# Designing a minibinder against RimI

A tryptophan sits among tyrosines on the surface of RimI, the ribosomal protein S18 acetylase from Solitalea, and both helices of a 71-residue minibinder lean against it. The structures and binding effects that follow are plausible, but all are computed rather than measured.

Target: MLTYKKASLNDIPIIMDLAERSWKVTYKDIISAEQIEYMFNNSYSYDPLKNQMAEQGHTFLIAYEEENPVGFASFSLIGKTTFKLHKLYVVPETQGKGIGRYLVEAVIREVKRLGASILELNVNRYNAKAKAFYDRIGFEVYKEVDIPLGDFFLNDYILRKKL

Starting binder: SMEYLRKLFAAALKAVRELDKLKAQLKALREQGGSDDDDDESTPAGKVKKKIRKTRSEISIMSDALFMFMN

Co-folded model of the target and the binder:
Amino acid sequence: MLTYKKASLNDIPIIMDLAERSWKVTYKDIISAEQIEYMFNNSYSYDPLKNQMAEQGHTFLIAYEEENPVGFASFSLIGKTTFKLHKLYVVPETQGKGIGRYLVEAVIREVKRLGASILELNVNRYNAKAKAFYDRIGFEVYKEVDIPLGDFFLNDYILRKKL
Amino acid sequence: SMEYLRKLFAAALKAVRELDKLKAQLKALREQGGSDDDDDESTPAGKVKKKIRKTRSEISIMSDALFMFMN
């Protein structure tokens, strides 16, 4: 049975644990566990998440299977009535159980309650699986962007769902 | 793809290492008995602080992309 809750600052350790453990499994062939630990100790630690929740207006939802945390999502207001889904993560061992869709539908309910007319997100243009997932939920391509990050570019679609 | 993800992680690690260097530079500038005028972007400390804000923003963008990519 799936449930969700809105996270408080006291839940940040749960979010960090979900993310770090899952990156170590999912990305084991791309980046070492030591490099992941370095990133989480320096840039994905308690203080950045606290700043997102407390100062940047990000809301986090944690999904549970019974009492076990299995994923999280985060969103914030980015315009007058436009919200953005910033993070969506589901632990690898629970993939195929519809937890990702459950979380997105929970975000939609929450932002509708807050008066949202649009939910927006970025998805990498080369991630056909994720794109198809959001298409099935009713998101549509709004625009394509290339975001410069030093010598690298994020090649994204911006997707939107009218609410 | 795997190659795109490797490049994204490499960029993220580079940004995290750059942030560490900038934090050390800011600490050193403050310890030189200097002005506490980090908010003035024309000073050496203010310039480093501005770079720190930019680097943190880049890290946040890459972090969000990595969380969205895993679905």

Each round tests a set of swaps against the reference, the best design so far. Swaps carry forward only if they improve on it.

## Round 1: Arg6Ala + Val16Lys + Phe67Trp

The binder's Arg6 grazes the target, Val16 meets target Tyr38 and Asn42, and Phe67 fills a pocket that includes target Trp23, Phe72 and Tyr89. Put simply, the swaps are predicted to loosen binding. Lys16 keeps its partners, but Trp67 retains only Tyr89, suggesting that the larger ring fits poorly.

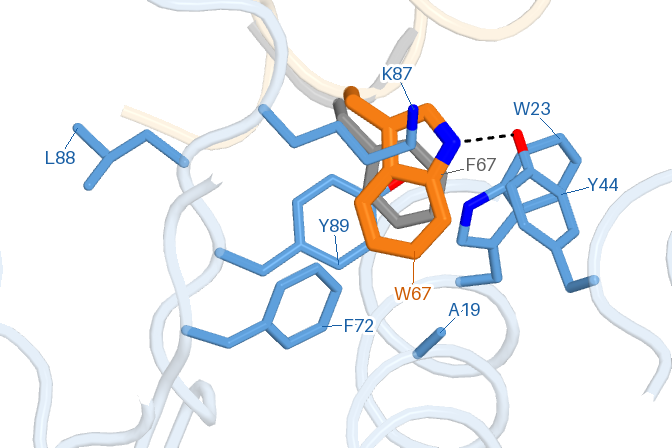
Phe67Trp, with the old side chain gray, the new one orange, and target residues including Trp23 and Tyr89 blue. The close-ups each come from a single predicted structure, whose polar contacts are dashed; a bond that most other predictions lack is treated as absent in the text.

## Round 2: Leu5Trp + Ala12Tyr + Leu66Arg

Binder Leu5 touches target Tyr27 and Ile30, Ala12 brushes target Met39, and Leu66 rests on target Trp23 while its backbone hydrogen-bonds to Tyr27. The computed verdict is unfavorable. Tyr12 reaches target Ser43, but Trp5 turns toward target Tyr126 and Arg66 forms a salt bridge with target Asp156. Leaving Tyr27 may cost more than these contacts repay.

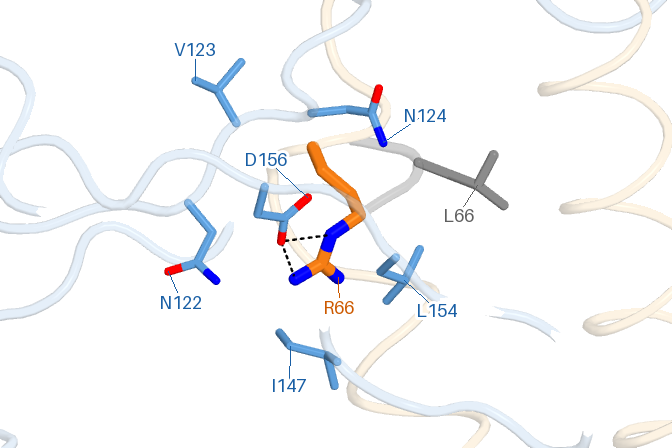
Leu66Arg near target Val123, Leu154 and Asp156, with the old binder laid onto the new pose.

## Round 3: Leu5Ile + Asp64Ser

Binder Leu5 lies against target Tyr27 and Ile30, while Asp64 forms a salt bridge with target Lys87. This variant is expected to bind less tightly than the reference. Ile5 loses Ile30, and the short, neutral Ser64 cannot replace the charge pairing. Either loss could matter.

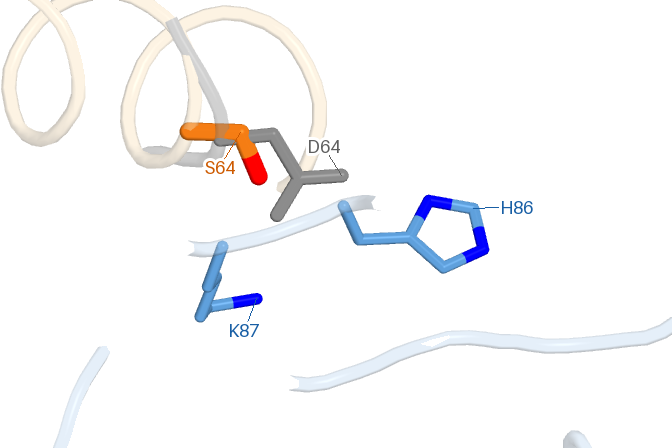
Asp64Ser beside target His86 and Lys87.

## Round 4: Tyr4His + Phe9Met

Binder Tyr4 hydrogen-bonds to target Asn124 and the backbone of Phe153 and Asn155, while binder Phe9 occupies a greasy patch around target Trp23. Together, the swaps are a setback for predicted binding. His4 keeps only a contact with target Tyr126, and Met9 loses target Ile30 and Met39. The original rings probably fill these sites better.

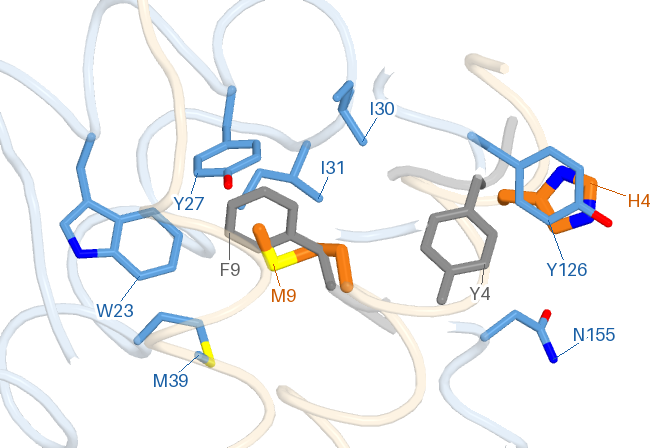
Phe9Met and Tyr4His with target Trp23, Tyr27, Ile31 and Tyr126.

## Round 5: Leu13Phe + Ile59Tyr + Leu66Pro

In the binder, Leu13 touches target Gln35 and Tyr38, Ile59 skims target Ser43, and Leu66 contacts target Trp23 and Tyr27. Here's what the swaps do: they lower modelled affinity. Phe13 adds target Met39 and Tyr59 hydrogen-bonds to Ser43, but the pose shifts and Pro66 lands on target Tyr134. Proline lacks a backbone NH and may distort the second helix.

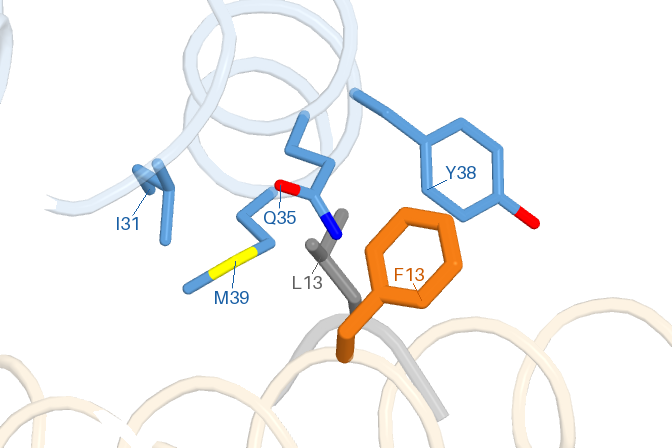
Leu13Phe beside target Gln35, Tyr38 and Met39.

## Round 6: Ala65Ile + Phe67Trp + Met70Ile

Binder Ala65 touches target Leu154, while Phe67 and Met70 both meet target Trp23 and Tyr89. In short, the predicted grip weakens. Ile65 adds target Asn122 and Asp156, and Trp67 and Ile70 reach target Ser22, yet binder Phe69 loses its backbone hydrogen bond to target Asn127. Extra bulk may nudge the helix out of place.

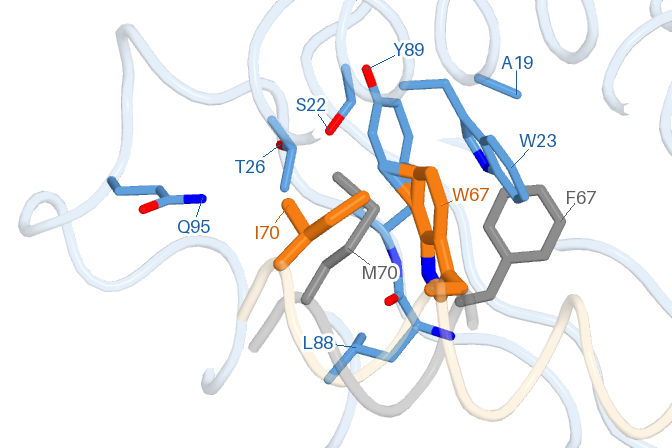
Phe67Trp and Met70Ile near target Ser22, Trp23, Thr26 and Tyr89.

## Round 7: Tyr4His + Ile61Gln + Phe67Glu

The binder's Tyr4 makes hydrogen bonds around target Asn124, Ile61 touches target Leu149, and Phe67 sits in the aromatic pocket. For this trio, the binding prediction is unfavorable. Gln61 keeps Leu149 and His4 keeps its bond to Asn124, but the bonds from position 4 to the target backbone vanish. Glu67 hydrogen-bonds to target Tyr44 and Tyr89, which may not repay burying a charge.

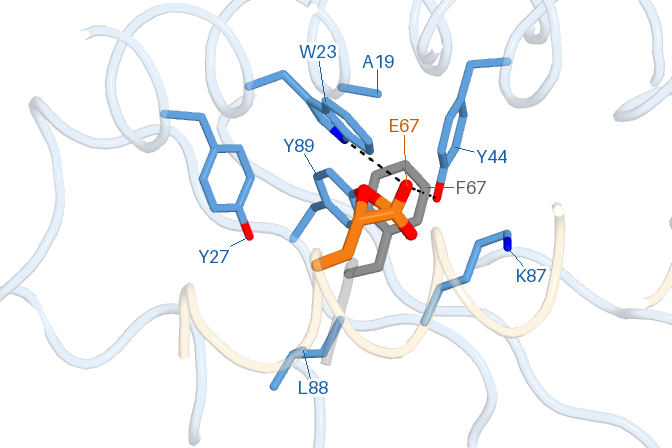
Phe67Glu among target Trp23, Tyr44 and Tyr89.

## Round 8: Lys7Val + Ala65Met

Binder Lys7 lies on target Phe152, and Ala65 on target Leu154. The variant is modelled as binding less tightly than the reference. Val7 keeps Phe152, while Met65 extends to target Asn122, Val123 and Asn124. Binder Phe69 again loses its bond to target Asn127, hinting at crowding from position 65.

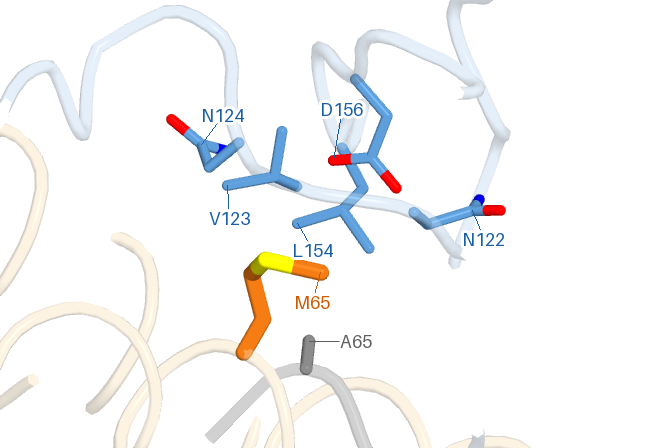
Ala65Met near target Asn122, Val123, Asn124 and Leu154.

## Round 9: Lys14His + Asp20Glu

Binder Lys14 only grazes target Asp151, and Asp20 hydrogen-bonds to target Tyr38. The pair is roughly neutral for predicted binding, so the reference stands. His14 finds no steady partner and Glu20 trades Tyr38 for target Asn42, apparently an even exchange.

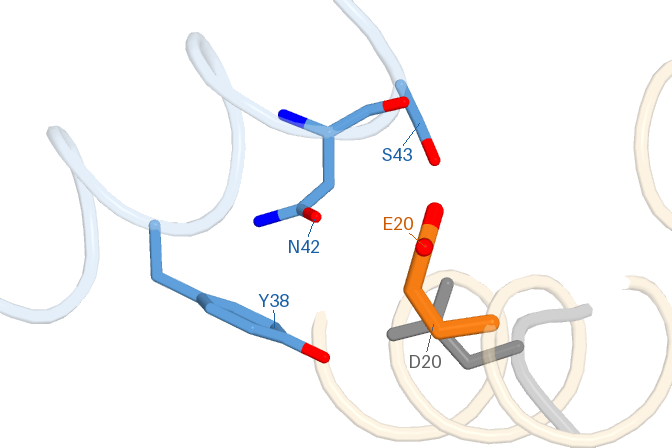
Asp20Glu beside target Tyr38, Asn42 and Ser43.

## Round 10: Met68Gln + Asn71Gln

Binder Met68 nestles among target residues including Leu85, Leu88 and Tyr134, and the binder's terminal Asn71 hydrogen-bonds to the Leu88 backbone. These swaps raise computed affinity, and both enter the reference.

Gln68 hydrogen-bonds to the backbone of target Asn122 and Asn124. Gln71, one carbon longer than asparagine, reaches the backbone of target Val90 and leans on Tyr89. Amides can both donate and accept hydrogen bonds, which likely suits this exposed backbone, though neither swap can be credited alone.

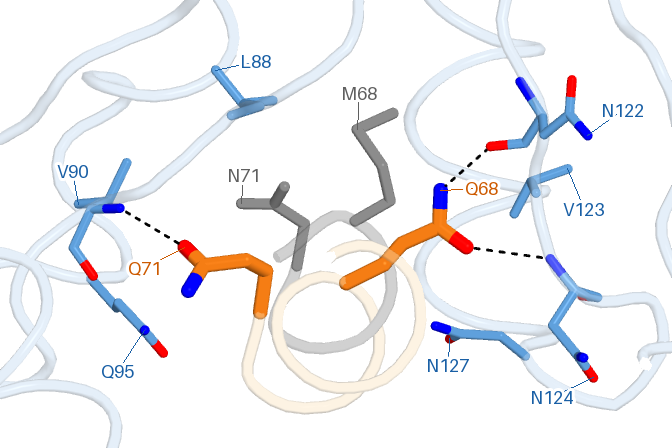
Met68Gln and Asn71Gln with target Val90, Asn122, Asn124 and Asn127.

## Round 11: Arg17Tyr + Ala65Trp + Leu66Ile

Binder Arg17 rests on target Tyr38, Ala65 on target Leu154, and Leu66 on target Trp23 and Tyr27. Put simply, this binder is predicted to stick far less tightly. Trp65 hydrogen-bonds to target Asp156, but Tyr17 leaves Tyr38, and Ile66 loses Trp23 and the backbone bond to Tyr27. A large ring beside a beta-branched residue may keep the helix from seating.

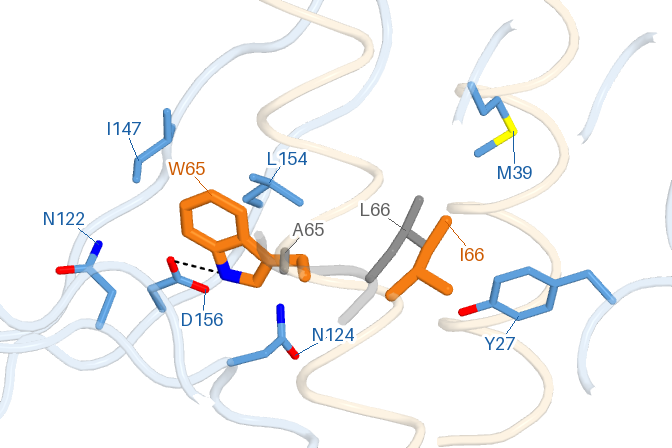
Ala65Trp and Leu66Ile near target Tyr27, Leu154 and Asp156.

## Round 12: Val16Ala + Phe67Gly + Met70Ala

Binder Val16 touches target Tyr38, Met39 and Asn42. Binder Phe67 occupies the aromatic pocket, and Met70 spans target Ser22, Trp23, Thr26 and Tyr27. The computed verdict on shrinking all three is favorable, and they join the reference.

Gly67 leaves the pocket nearly untouched, but Ala16 and Ala70 gain backbone hydrogen bonds to Tyr38 and Thr26, respectively, and binder Gln71 adds a bond to Ser22. Less bulk may let the helices settle closer. Which swap helps most is unresolved.

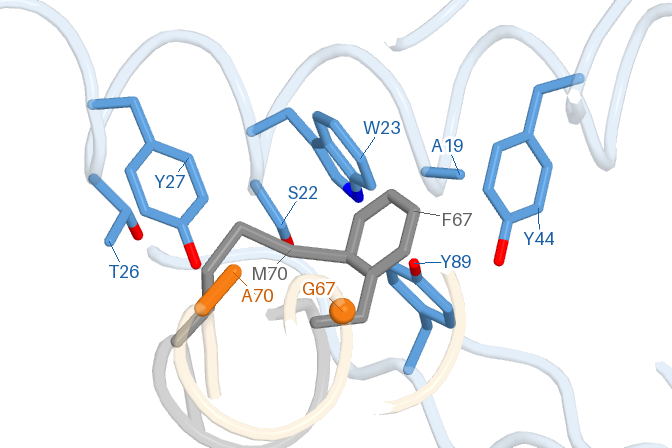
Met70Ala and Phe67Gly with target Ser22, Trp23, Thr26 and Tyr89.

## Round 13: Ala12Phe + Gln25Glu

Binder Ala12 touches target Met39, while binder Gln25 has no steady partner. The variant is expected to bind about as tightly as the reference, which stays. Glu25 remains off the interface. Phe12 adds target Asn42, but binder Phe9 loses target Trp23, so gains and losses may cancel.

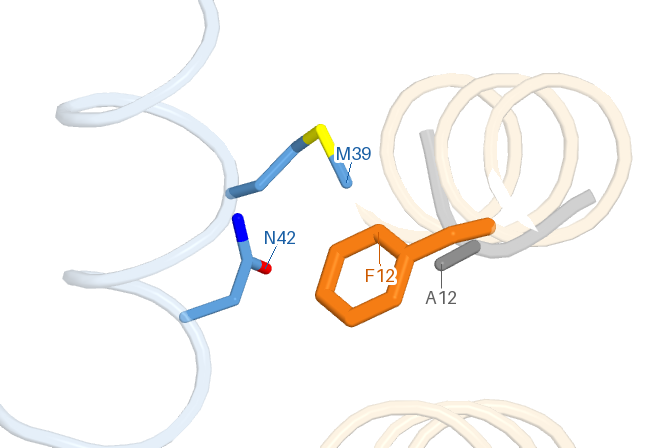
Ala12Phe beside target Met39 and Asn42.

## Round 14: Phe9Gln + Gln71His

Binder Phe9 covers the greasy patch around target Trp23, and Gln71 hydrogen-bonds to target Ser22, Val90 and Lys129. Introduced together, the swaps are a large setback for predicted binding. Both new residues make only glancing contact, and binder Gln68 loses its bond to target Asn124. Two anchors seem to give way at once.

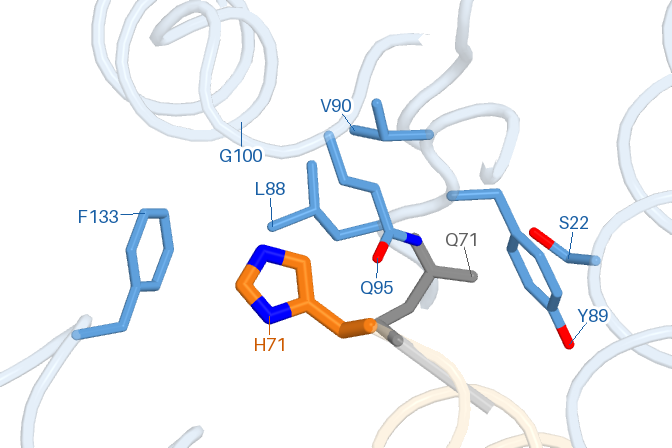
Gln71His near target Ser22, Leu88, Val90 and Gln95.

## Round 15: Ala12His + Gln71Asn

Binder Ala12 meets target Met39, and Gln71 bridges target Ser22 and Val90. Here the swaps lower modelled affinity. His12 keeps Met39, and Asn71 still bonds to the target backbone but misses Ser22. The shorter amide may lack reach, although binder Phe9 also slips off target Trp23.

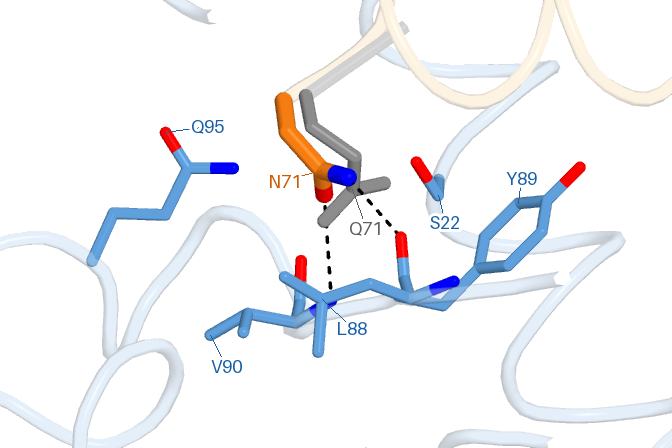
Gln71Asn with target Ser22, Leu88, Tyr89 and Val90.

## Round 16: Arg17Trp + Asp20Met + Gln68Leu

Binder Arg17 and Asp20 both hold target Tyr38, while Gln68 bonds to the backbone of target Asn122 and Asn124. In short, predicted binding becomes far weaker. All three replacements merely brush the target. Lost hydrogen bonds at both sites are the likely cause, since leucine and methionine cannot stand in for an amide and a carboxylate.

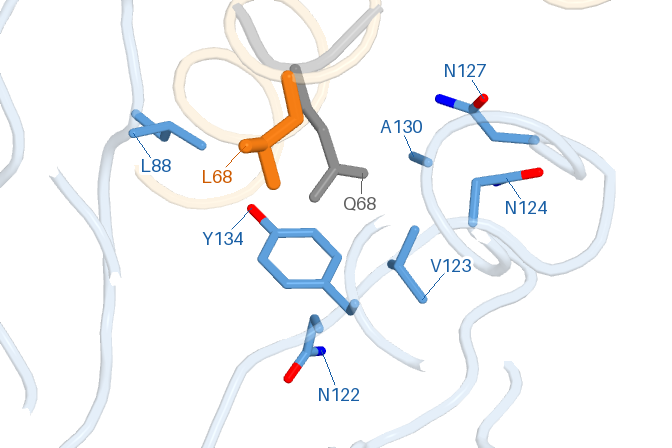
Gln68Leu among target Asn122, Asn124, Asn127 and Tyr134.

## Round 17: Leu13Gln + Ala70Val + Gln71Tyr

Binder Leu13 touches target Gln35 and Tyr38, Ala70 sits against target Ser22 and Thr26, and Gln71 bonds to target Ser22, Val90 and Lys129. The computed verdict is strongly unfavorable. Val70 gains aromatic neighbors, but Gln13 loses Tyr38 and Tyr71 makes none of glutamine's hydrogen bonds. As with histidine, a rigid ring seems ill suited to position 71.

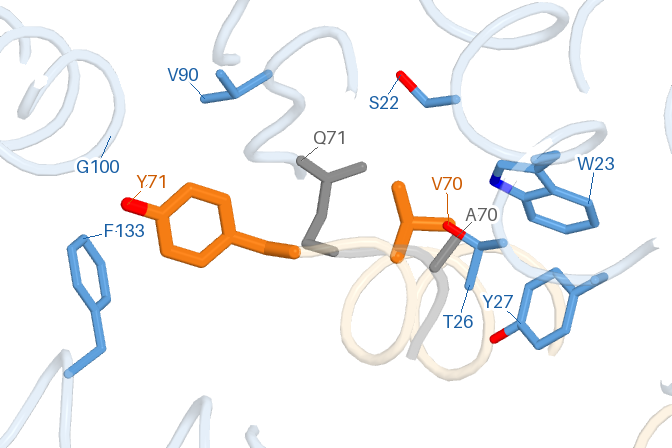
Gln71Tyr and Ala70Val near target Ser22, Trp23, Thr26 and Val90.

## The final design

The best design comes from round 12 and carries Val16Ala + Phe67Gly + Met68Gln + Met70Ala + Asn71Gln. It is predicted to bind far better than the starting binder, with a confidently modelled interface.

Final binder: SMEYLRKLFAAALKAARELDKLKAQLKALREQGGSDDDDDESTPAGKVKKKIRKTRSEISIMSDALGQFAQ

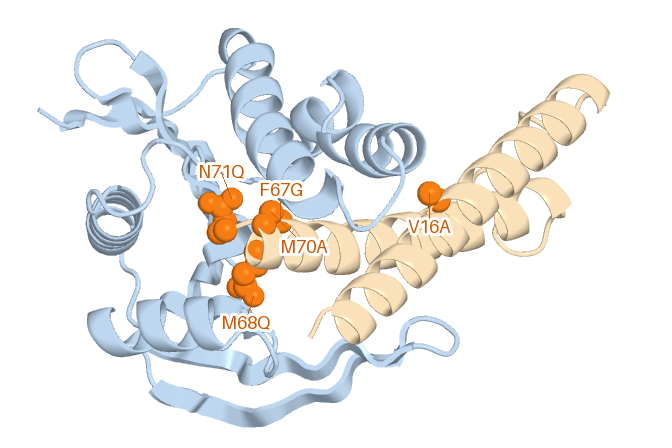
The final complex, with the target pale blue, the binder pale orange, and side chains that differ from the start as orange spheres.

## What this target wants

Every round combines swaps, so preferences at single positions are inferences. On the binder's first helix, the predictions favor two aromatic anchors: Tyr4, hydrogen-bonding around target Asn124 and Asn155, and Phe9, covering the patch at target Trp23 and Tyr27. Binder Leu13, Ala16, Arg17 and Asp20 gather around target Tyr38.

At the binder's other end, they favor glutamines at 68 and 71 to reach the target backbone, Asp64 to pair with target Lys87, and Leu66 against target Trp23 and Tyr27. Small residues at 65, 67 and 70 appear to make room for these contacts.

The predictions disfavor added bulk at those three positions, a negative charge at 67, proline at 66, a ring at 71, and a greasy side chain at 68. Extra contacts rarely seem to pay when they displace existing hydrogen bonds.